Designing a Nanobody Against a Bacteroidota DUF721 Protein

An oily patch bordered by charges poses a chemical problem: a binder must cover the nonpolar surface while accommodating polar groups that would otherwise sit in water. The mostly helical site studied here, on a DUF721 domain-containing protein from Bacteroidota, was of this kind. Every structure below came from a model, and each verdict on binding was a computed prediction, never a measurement.

Target sequence: MKSLEELFGDYAQKPELDGKLKETRIRQAWASIAGEYIDKYTTYLRLRDDSLLVEINDSTLRHELFLHKEEVLEKVNAFLGEQLVNHIQIR

Starting nanobody: QVQLVESGGSLVQPGGSLRLSCAASGRTSSIRLMGWFRQAPGKEREFVAAISLVFPSVNYADSAKGRFTLSRDNTKNTVYLQMNSLKPDDTAVYYCAASGSLFIHVGAERWNYWGQGTQVTVSS

Here is the predicted structure of the unmutated complex.
């Protein structure tokens, strides 16, 4: 979680735009990150600070992704080229 | 404990075809990936192909693309590697591997279960 000083620095550099750019990069590349099958059943994706929310419209796939959250995070951060996402919620 | 048993390795001529199979037994509910690696004499074990047992996902090494096809029998926890247009460079011991990971990794160190290997020799 970012400190107040980090948030003000990001805000001075348009932090809402930077956060939206990261979210957009993940969303646009989701098929490459997680695979086309997972992308097909993904109905919602949002990045807030360092937390990624992903909603999956298939109960079996949702369960598997929940059990393997660390692997999903690893794939997302590898795509981004740095450790930017630290938490994931699978709904 | 998961056990993997490979079969189908043989001597074949260049341009020939061969089908390898690998059957998984034991606590197979814990595995989510099955695949093939190979090791030529004096070389490191290298990724060939892998398939997800959870969703439709297959990955091939560049050396296998277009010539090898990995498929599975969902009812038996068995995977097959169809190898066509075989070349002398394909000569190696082929190992079946399995993992509990959800996503395919090409590094051998990321795989937990290994078979004993089956020899494929491509020679005139």
């Amino acid at each position: 979680m970012k400190s107040l000083e980090e948030l003000f620095g990001d805000y001075a550099q348009k932090p809402e735009l930077d956060g939206k750019l990261k979210e957009t990069r993940i969303r646009q590349a989701w098929a490459s990150i997680a695979g086309e099958y997972i992308d097909k059943y993904t109905t919602y994706l949002r990045l807030r600070d360092d937390s990624l929310l992903v909603e999956i419209n298939d109960s079996t796939l949702r369960h598997e992704l929940f059990l393997h959250k660390e692997e999903v995070l690893e794939k997302v951060n590898a795509f981004l080229g740095e450790q930017l996402v630290n938490h994931i919620q699978i709904r | 404990q998961v056990q993997l048993v490979e079969s189908g390795g043989s001597l074949v001529q260049p341009g020939g075809s061969l089908r390898l199979s690998c059957a998984a037994s034991g606590r197979t509910s814990s595995i989510r990936l099955m695949g093939w690696f190979r090791q030529a004499p004096g070389k490191e074990r290298e990724f060939v192909a892998a398939i997800s047992l959870v969703f439709p996902s297959v990955n091939y090494a560049d050396s296998a693309k277009g010539r090898f096809t990995l498929s599975r029998d969902n009812t038996k926890n068995t995977v097959y590697l169809q190898m066509n247009s075989l070349k002398p460079d394909d000569t190696a011991v082929y190992y079946c591997a399995a993992s509990g990971s959800l996503f395919i990794h090409v590094g051998a160190e990321r795989w937990n279960y290994w078979g004993q290997g089956t020899q494929v020799t491509v020679s005139s």

Residues are numbered sequentially along each chain, without an antibody numbering scheme. At the start, the binder's CDR2 residues V54, F55 and P56 together covered target Y37, I38, L61 and E64. In CDR3, L102 and F103 lay against a neighboring surface that included target L65, H68 and V72. Binder R32 (CDR1) and R110 (CDR3) formed salt bridges with target E64 and E74, respectively. All substitutions were in the binder, and each mutant was built from and compared with the template, meaning the best design so far.

1. L102K, in CDR3, was predicted to weaken binding severely. The leucine had packed against target E64, L65 and H68, with a backbone hydrogen bond to E71, whereas the mutant could not be placed reliably. Despite the nearby glutamates, this position probably tolerated a buried charge poorly.

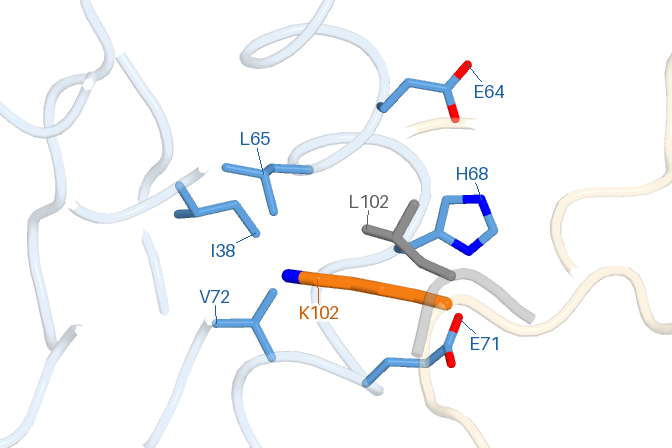
L102K overlaid on the template's pose near target E64, L65, H68 and E71, with the old side chain gray, the new one orange and target residues blue. Dashes in these pictures mark polar contacts in a single prediction; the description keeps to bonds found in a majority of the models.

2. With S57E in CDR2 and V106E in CDR3, predicted affinity rose. Neither original residue had touched the target consistently. E57 only grazed target G35 and E36, and E106 made no lasting contact, so the contacts did not explain the gain. Both substitutions entered the template.

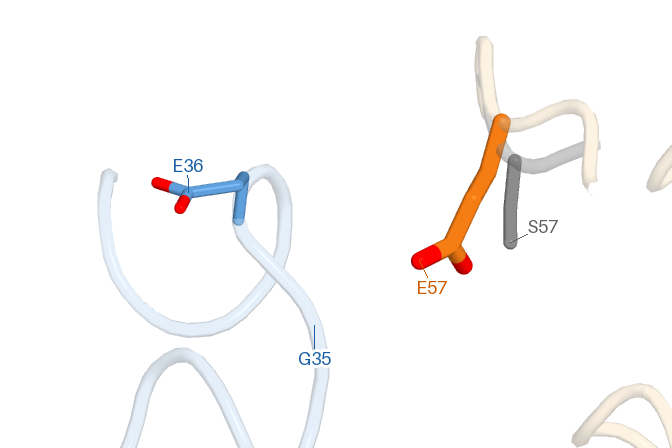
S57E beside target G35 and E36.

3. S101R with L102Q, both in CDR3, gave a large predicted loss. S101 had only brushed target E71, while L102 had rested on E64, L65 and H68. No dependable binding geometry emerged. A polar amide may have suited the leucine's place as poorly as lysine had, although this pair could not separate the two effects.

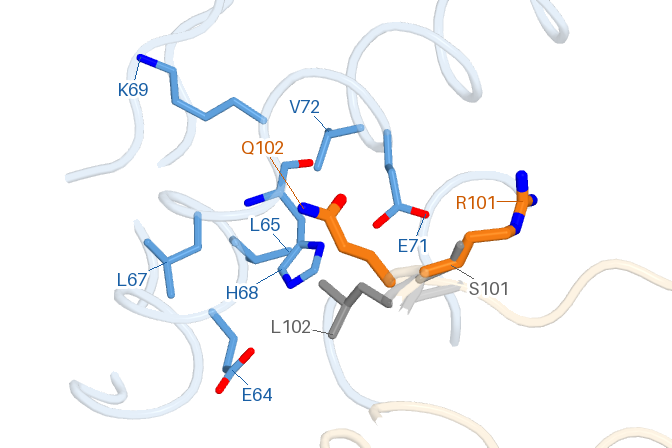
L102Q and S101R overlaid on the template's pose near target E64, L65, H68 and E71.

4. S101N with L102F was expected to hurt. Yet N101 packed against target E71 more than serine had, and F102 kept the leucine's partners while reaching target I38. The contacts offered no clear cause, a reminder that touching more of a target need not mean fitting it better.

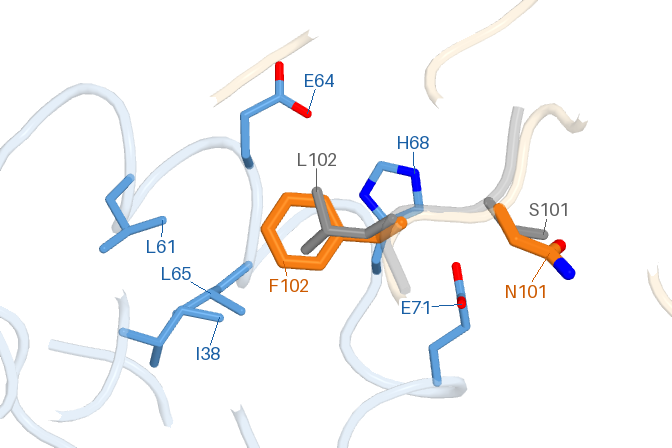
L102F and S101N with target I38, E64, L65, H68 and E71.

5. Predicted affinity fell sharply with F55N in CDR2 and F103R in CDR3. F55 had covered target Y37, I38 and L61, and F103 had lain against I38, E71, V72 and K75. The modeled placement became uncertain, plausibly because both rings gave way to polar groups over largely oily surface.

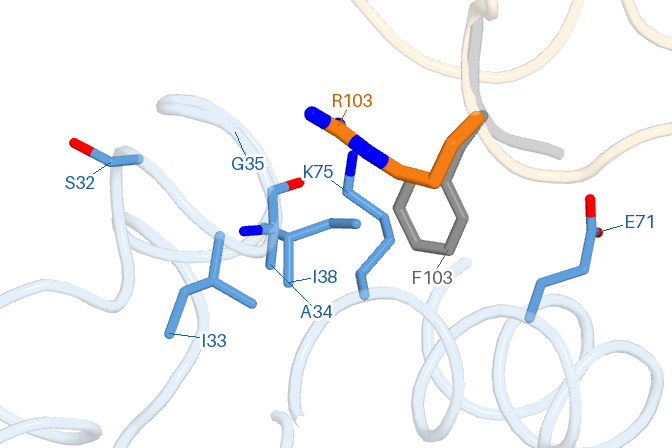
F103R overlaid on the template's pose near target A34, I38, E71 and K75.

6. E57H with L102T was predicted to be very damaging. No convincing complex remained to replace the light contact of E57 with target G35 and E36, or the packing of L102. Threonine, shorter and more polar than leucine, was the likelier culprit, but it was not tested alone.

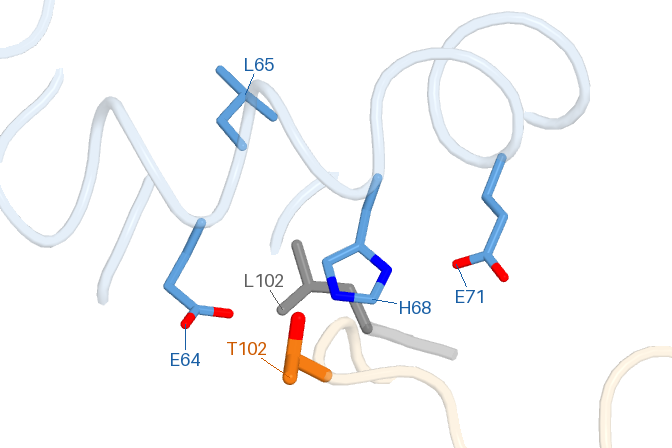
L102T with target E64, L65, H68 and E71.

7. G100L with F103G, in CDR3, was expected to hurt badly. G100 had lightly touched target H68, F103 had covered the patch around I38 and V72, and the mutant found no trustworthy pose. Removing the ring presumably left that patch bare, while replacing glycine may also have strained the loop.

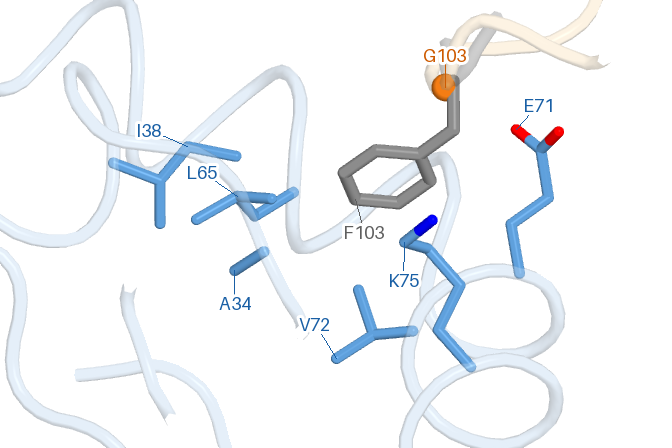
F103G overlaid on the template's pose near target A34, I38, V72 and K75.

8. S101R alone was predicted to strengthen binding. Where serine had merely brushed target E71, arginine packed against it and formed salt bridges with E71 and E74. Its length and positive charge appeared well matched to this acidic edge, and it joined the template. The result also pointed to L102Q as the source of the loss in mutant 3.

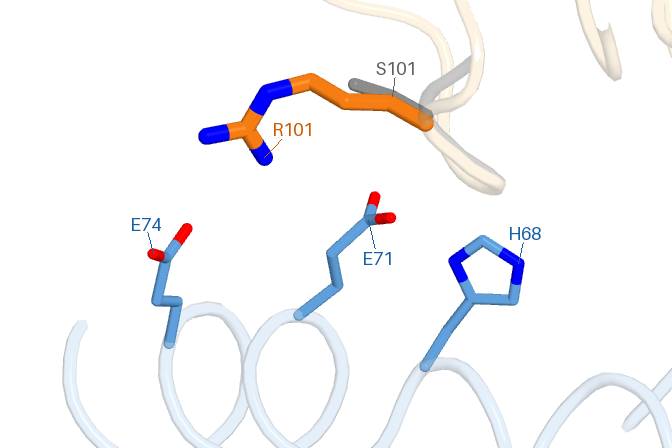
S101R with target H68, E71 and E74.

9. L102I was predicted to be tolerated, with affinity about unchanged. Isoleucine kept the packing on target H68 and the backbone hydrogen bond to E71, but lost E64 and L65. An aliphatic group of this size seemed to matter more than those particular contacts. The template retained leucine.

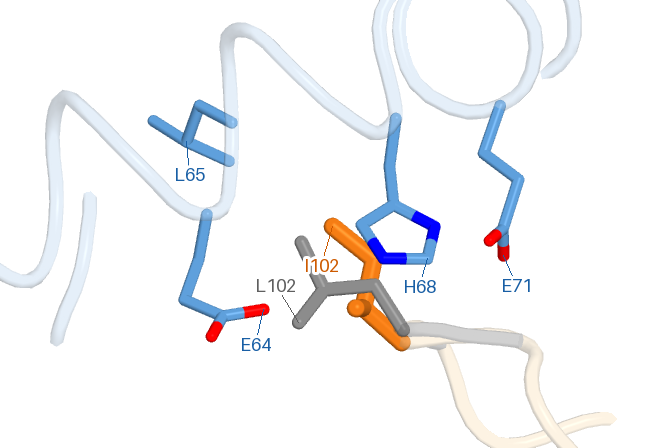
L102I with target E64, L65, H68 and E71.

10. R101T with R110Y, both in CDR3, produced a predicted loss. T101 only skimmed target H68 and E71, and Y110 had no persistent partner. Both arginines' salt bridges to the acidic edge formed by target E71 and E74 were gone, which likely accounted for the decline.

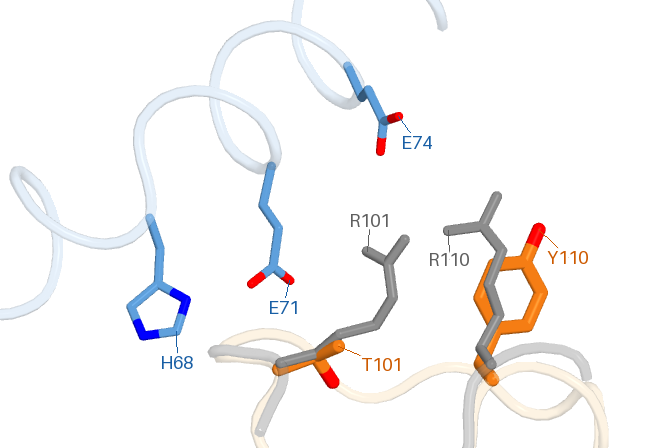
R101T and R110Y with target H68, E71 and E74.

11. F103I with R110Y was predicted to weaken binding. I103 kept the ring's partners, target A34, I38, E71, V72 and K75, while Y110 traded the salt bridge with E74 for a faint touch. Binder E57 gained packing on target G35 and hydrogen bonds to the backbone of E36 and Y37, without offsetting the loss. Isoleucine may have filled the space less well, though the tyrosine could also have been responsible.

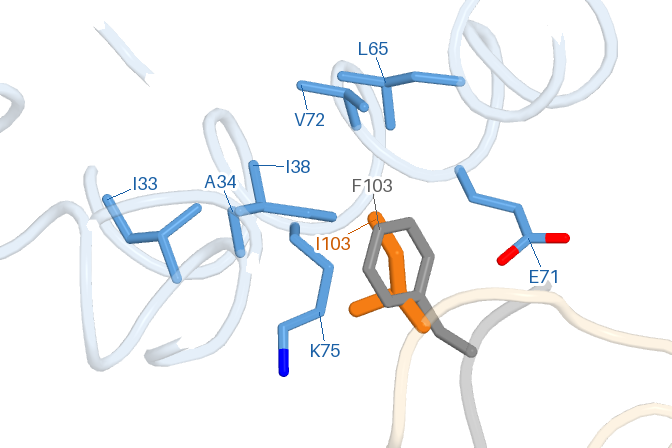
F103I with target A34, I38, V72 and K75.

12. V54F with F55L, in CDR2, was predicted to be advantageous. Valine had packed only on target E64, whereas F54 also reached T60 and L61. L55 kept Y37 and I38 but gave up L61, and binder L102 lost its packing on target E64 and L65. Shifting the ring one position may have covered this helix better while keeping both side chains nonpolar. The pair was carried forward, with the credit undivided.

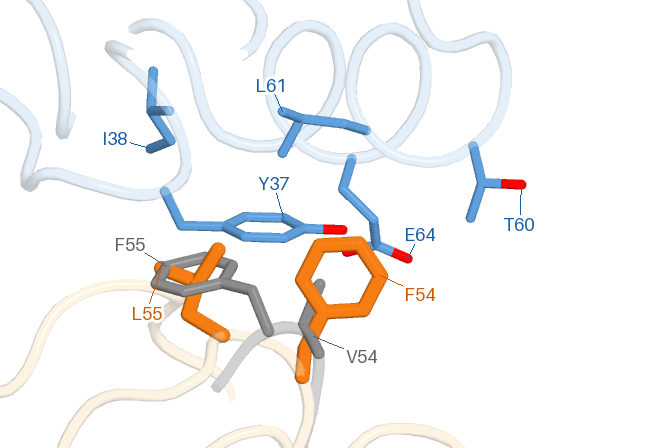
V54F and F55L with target Y37, I38, T60, L61 and E64.

13. R32N in CDR1 with R110H in CDR3 lowered predicted affinity. N32 exchanged the salt bridge with target E64 for a hydrogen bond to H68, and H110 did not maintain contact with E74 or any other target residue. Mostly neutral side chains were probably poorer partners for this acidic surface.

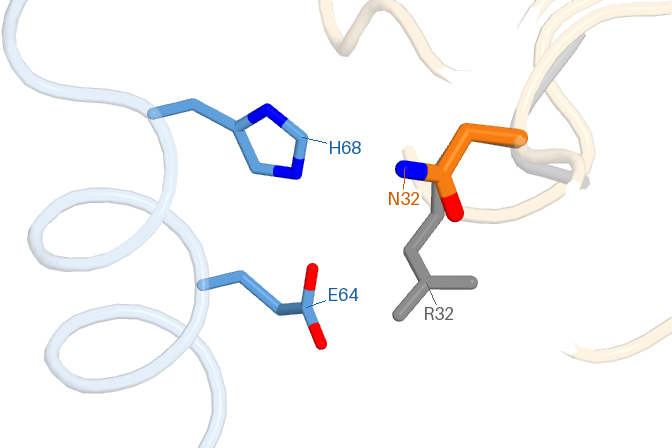
R32N with target E64 and H68.

14. R32S with L55R brought a steep predicted loss. S32 no longer reached target E64. R55 still packed on Y37 and I38 and added L61, but binder F54 lost T60 and L61, while L102 regained E64. The arginine may have displaced the neighboring ring and brought charge onto oily surface, compounding the missing salt bridge.

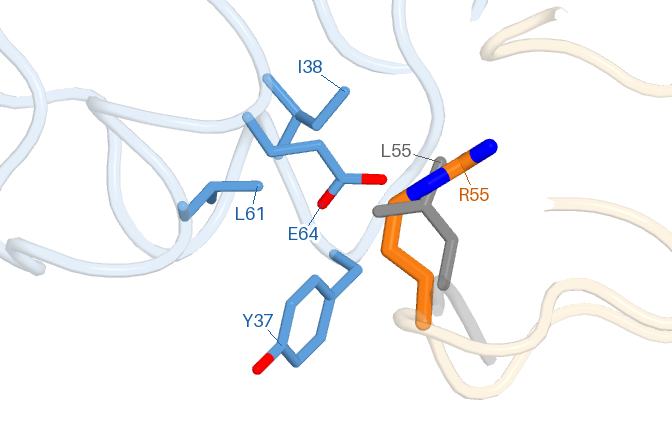
L55R with target Y37, I38, L61 and E64.

15. F54N with R101D was predicted to weaken binding greatly. The packing of F54 on target T60, L61 and E64 and the salt bridges of R101 gave way to an unresolved pose. Asparagine offered little nonpolar surface, and aspartate would be expected to repel target E71 and E74, so either could have contributed.

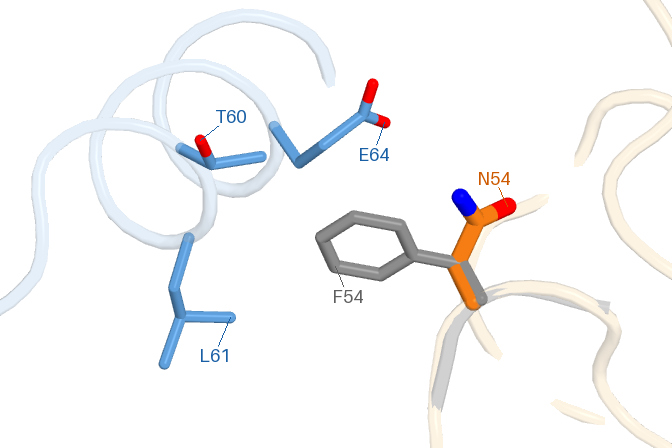
F54N overlaid on the template's pose near target T60, L61 and E64.

16. R110K left predicted affinity essentially level. Lysine kept the positive charge but formed no stable contact, so the salt bridge with target E74 appeared dispensable. Long-range attraction may have sufficed, or the losses in mutants 10, 11 and 13 may have come mainly from their other substitutions. Arginine stayed in the template.

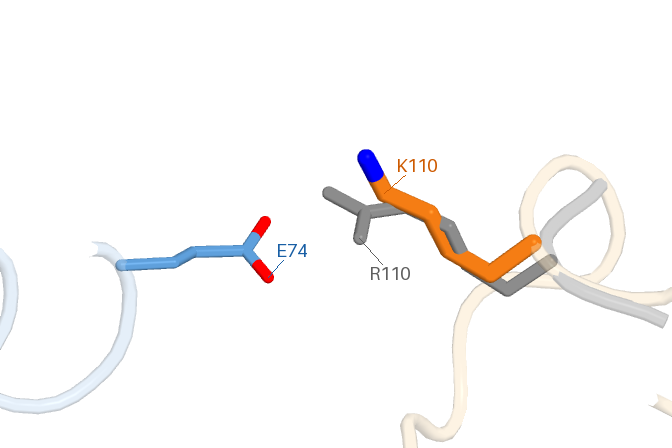
R110K beside target E74.

17. P56I in CDR2 with L102F in CDR3 was expected to hurt. Proline had packed on target Y37, a contact isoleucine did not hold. F102 added E64 and L65 to the leucine's contacts with H68 and E71. Loss of proline's packing and rigidity was one plausible cause, and a poor fit of the ring, also present in mutant 4, was another.

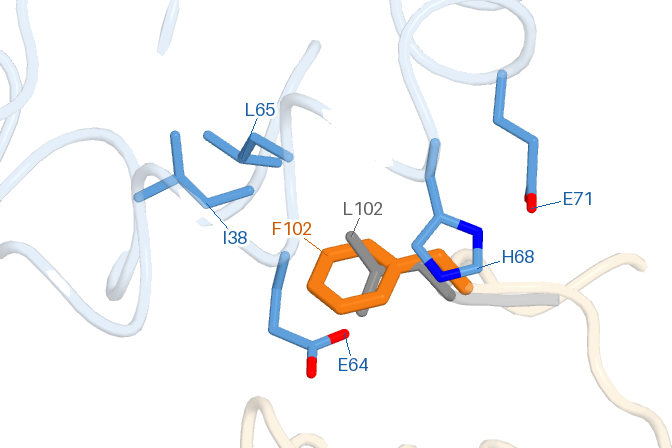
L102F with target I38, E64, L65, H68 and E71.

The best design overall was mutant 12, carrying V54F, F55L, S57E, S101R and V106E. Its modeled interface was confident, and its predicted binding was far stronger than that of the starting nanobody.

Final nanobody: QVQLVESGGSLVQPGGSLRLSCAASGRTSSIRLMGWFRQAPGKEREFVAAISLFLPEVNYADSAKGRFTLSRDNTKNTVYLQMNSLKPDDTAVYYCAASGRLFIHEGAERWNYWGQGTQVTVSS

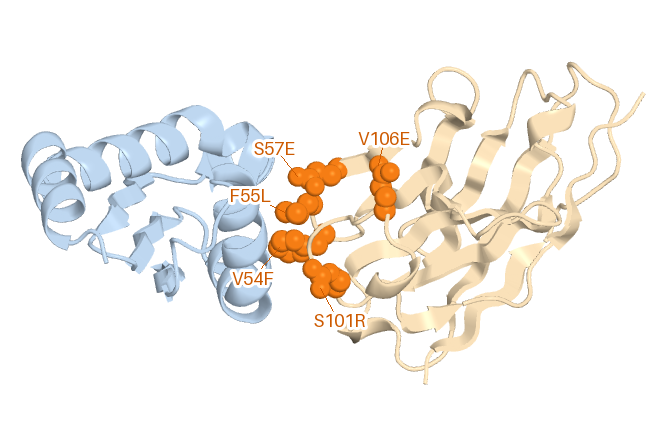
The final complex, with the target pale blue, the binder pale orange and side chains that differ from the start as orange spheres.

For this target, the predictions favored a nonpolar center flanked by positive charge. In CDR2, that meant binder F54 over target T60, L61 and E64, L55 over Y37 and I38, and P56 against Y37. In CDR3, it meant leucine or isoleucine at 102 against target H68, and phenylalanine at 103 over I38, V72 and K75. Around these, binder R101 paired with target E71 and E74, the only gain traced to a single substitution, and R32 paired with target E64. Position 110 accepted arginine or lysine, while the benefit of the glutamates at 57 and 106 remained unexplained.

The predictions argued against polar or charged side chains at binder positions 54, 55, 102 and 103, glycine at 103, phenylalanine at 102, an acid at 101, and replacing R32 or P56. Most of those warnings rested on paired substitutions, and the firmest was against polarity at 102.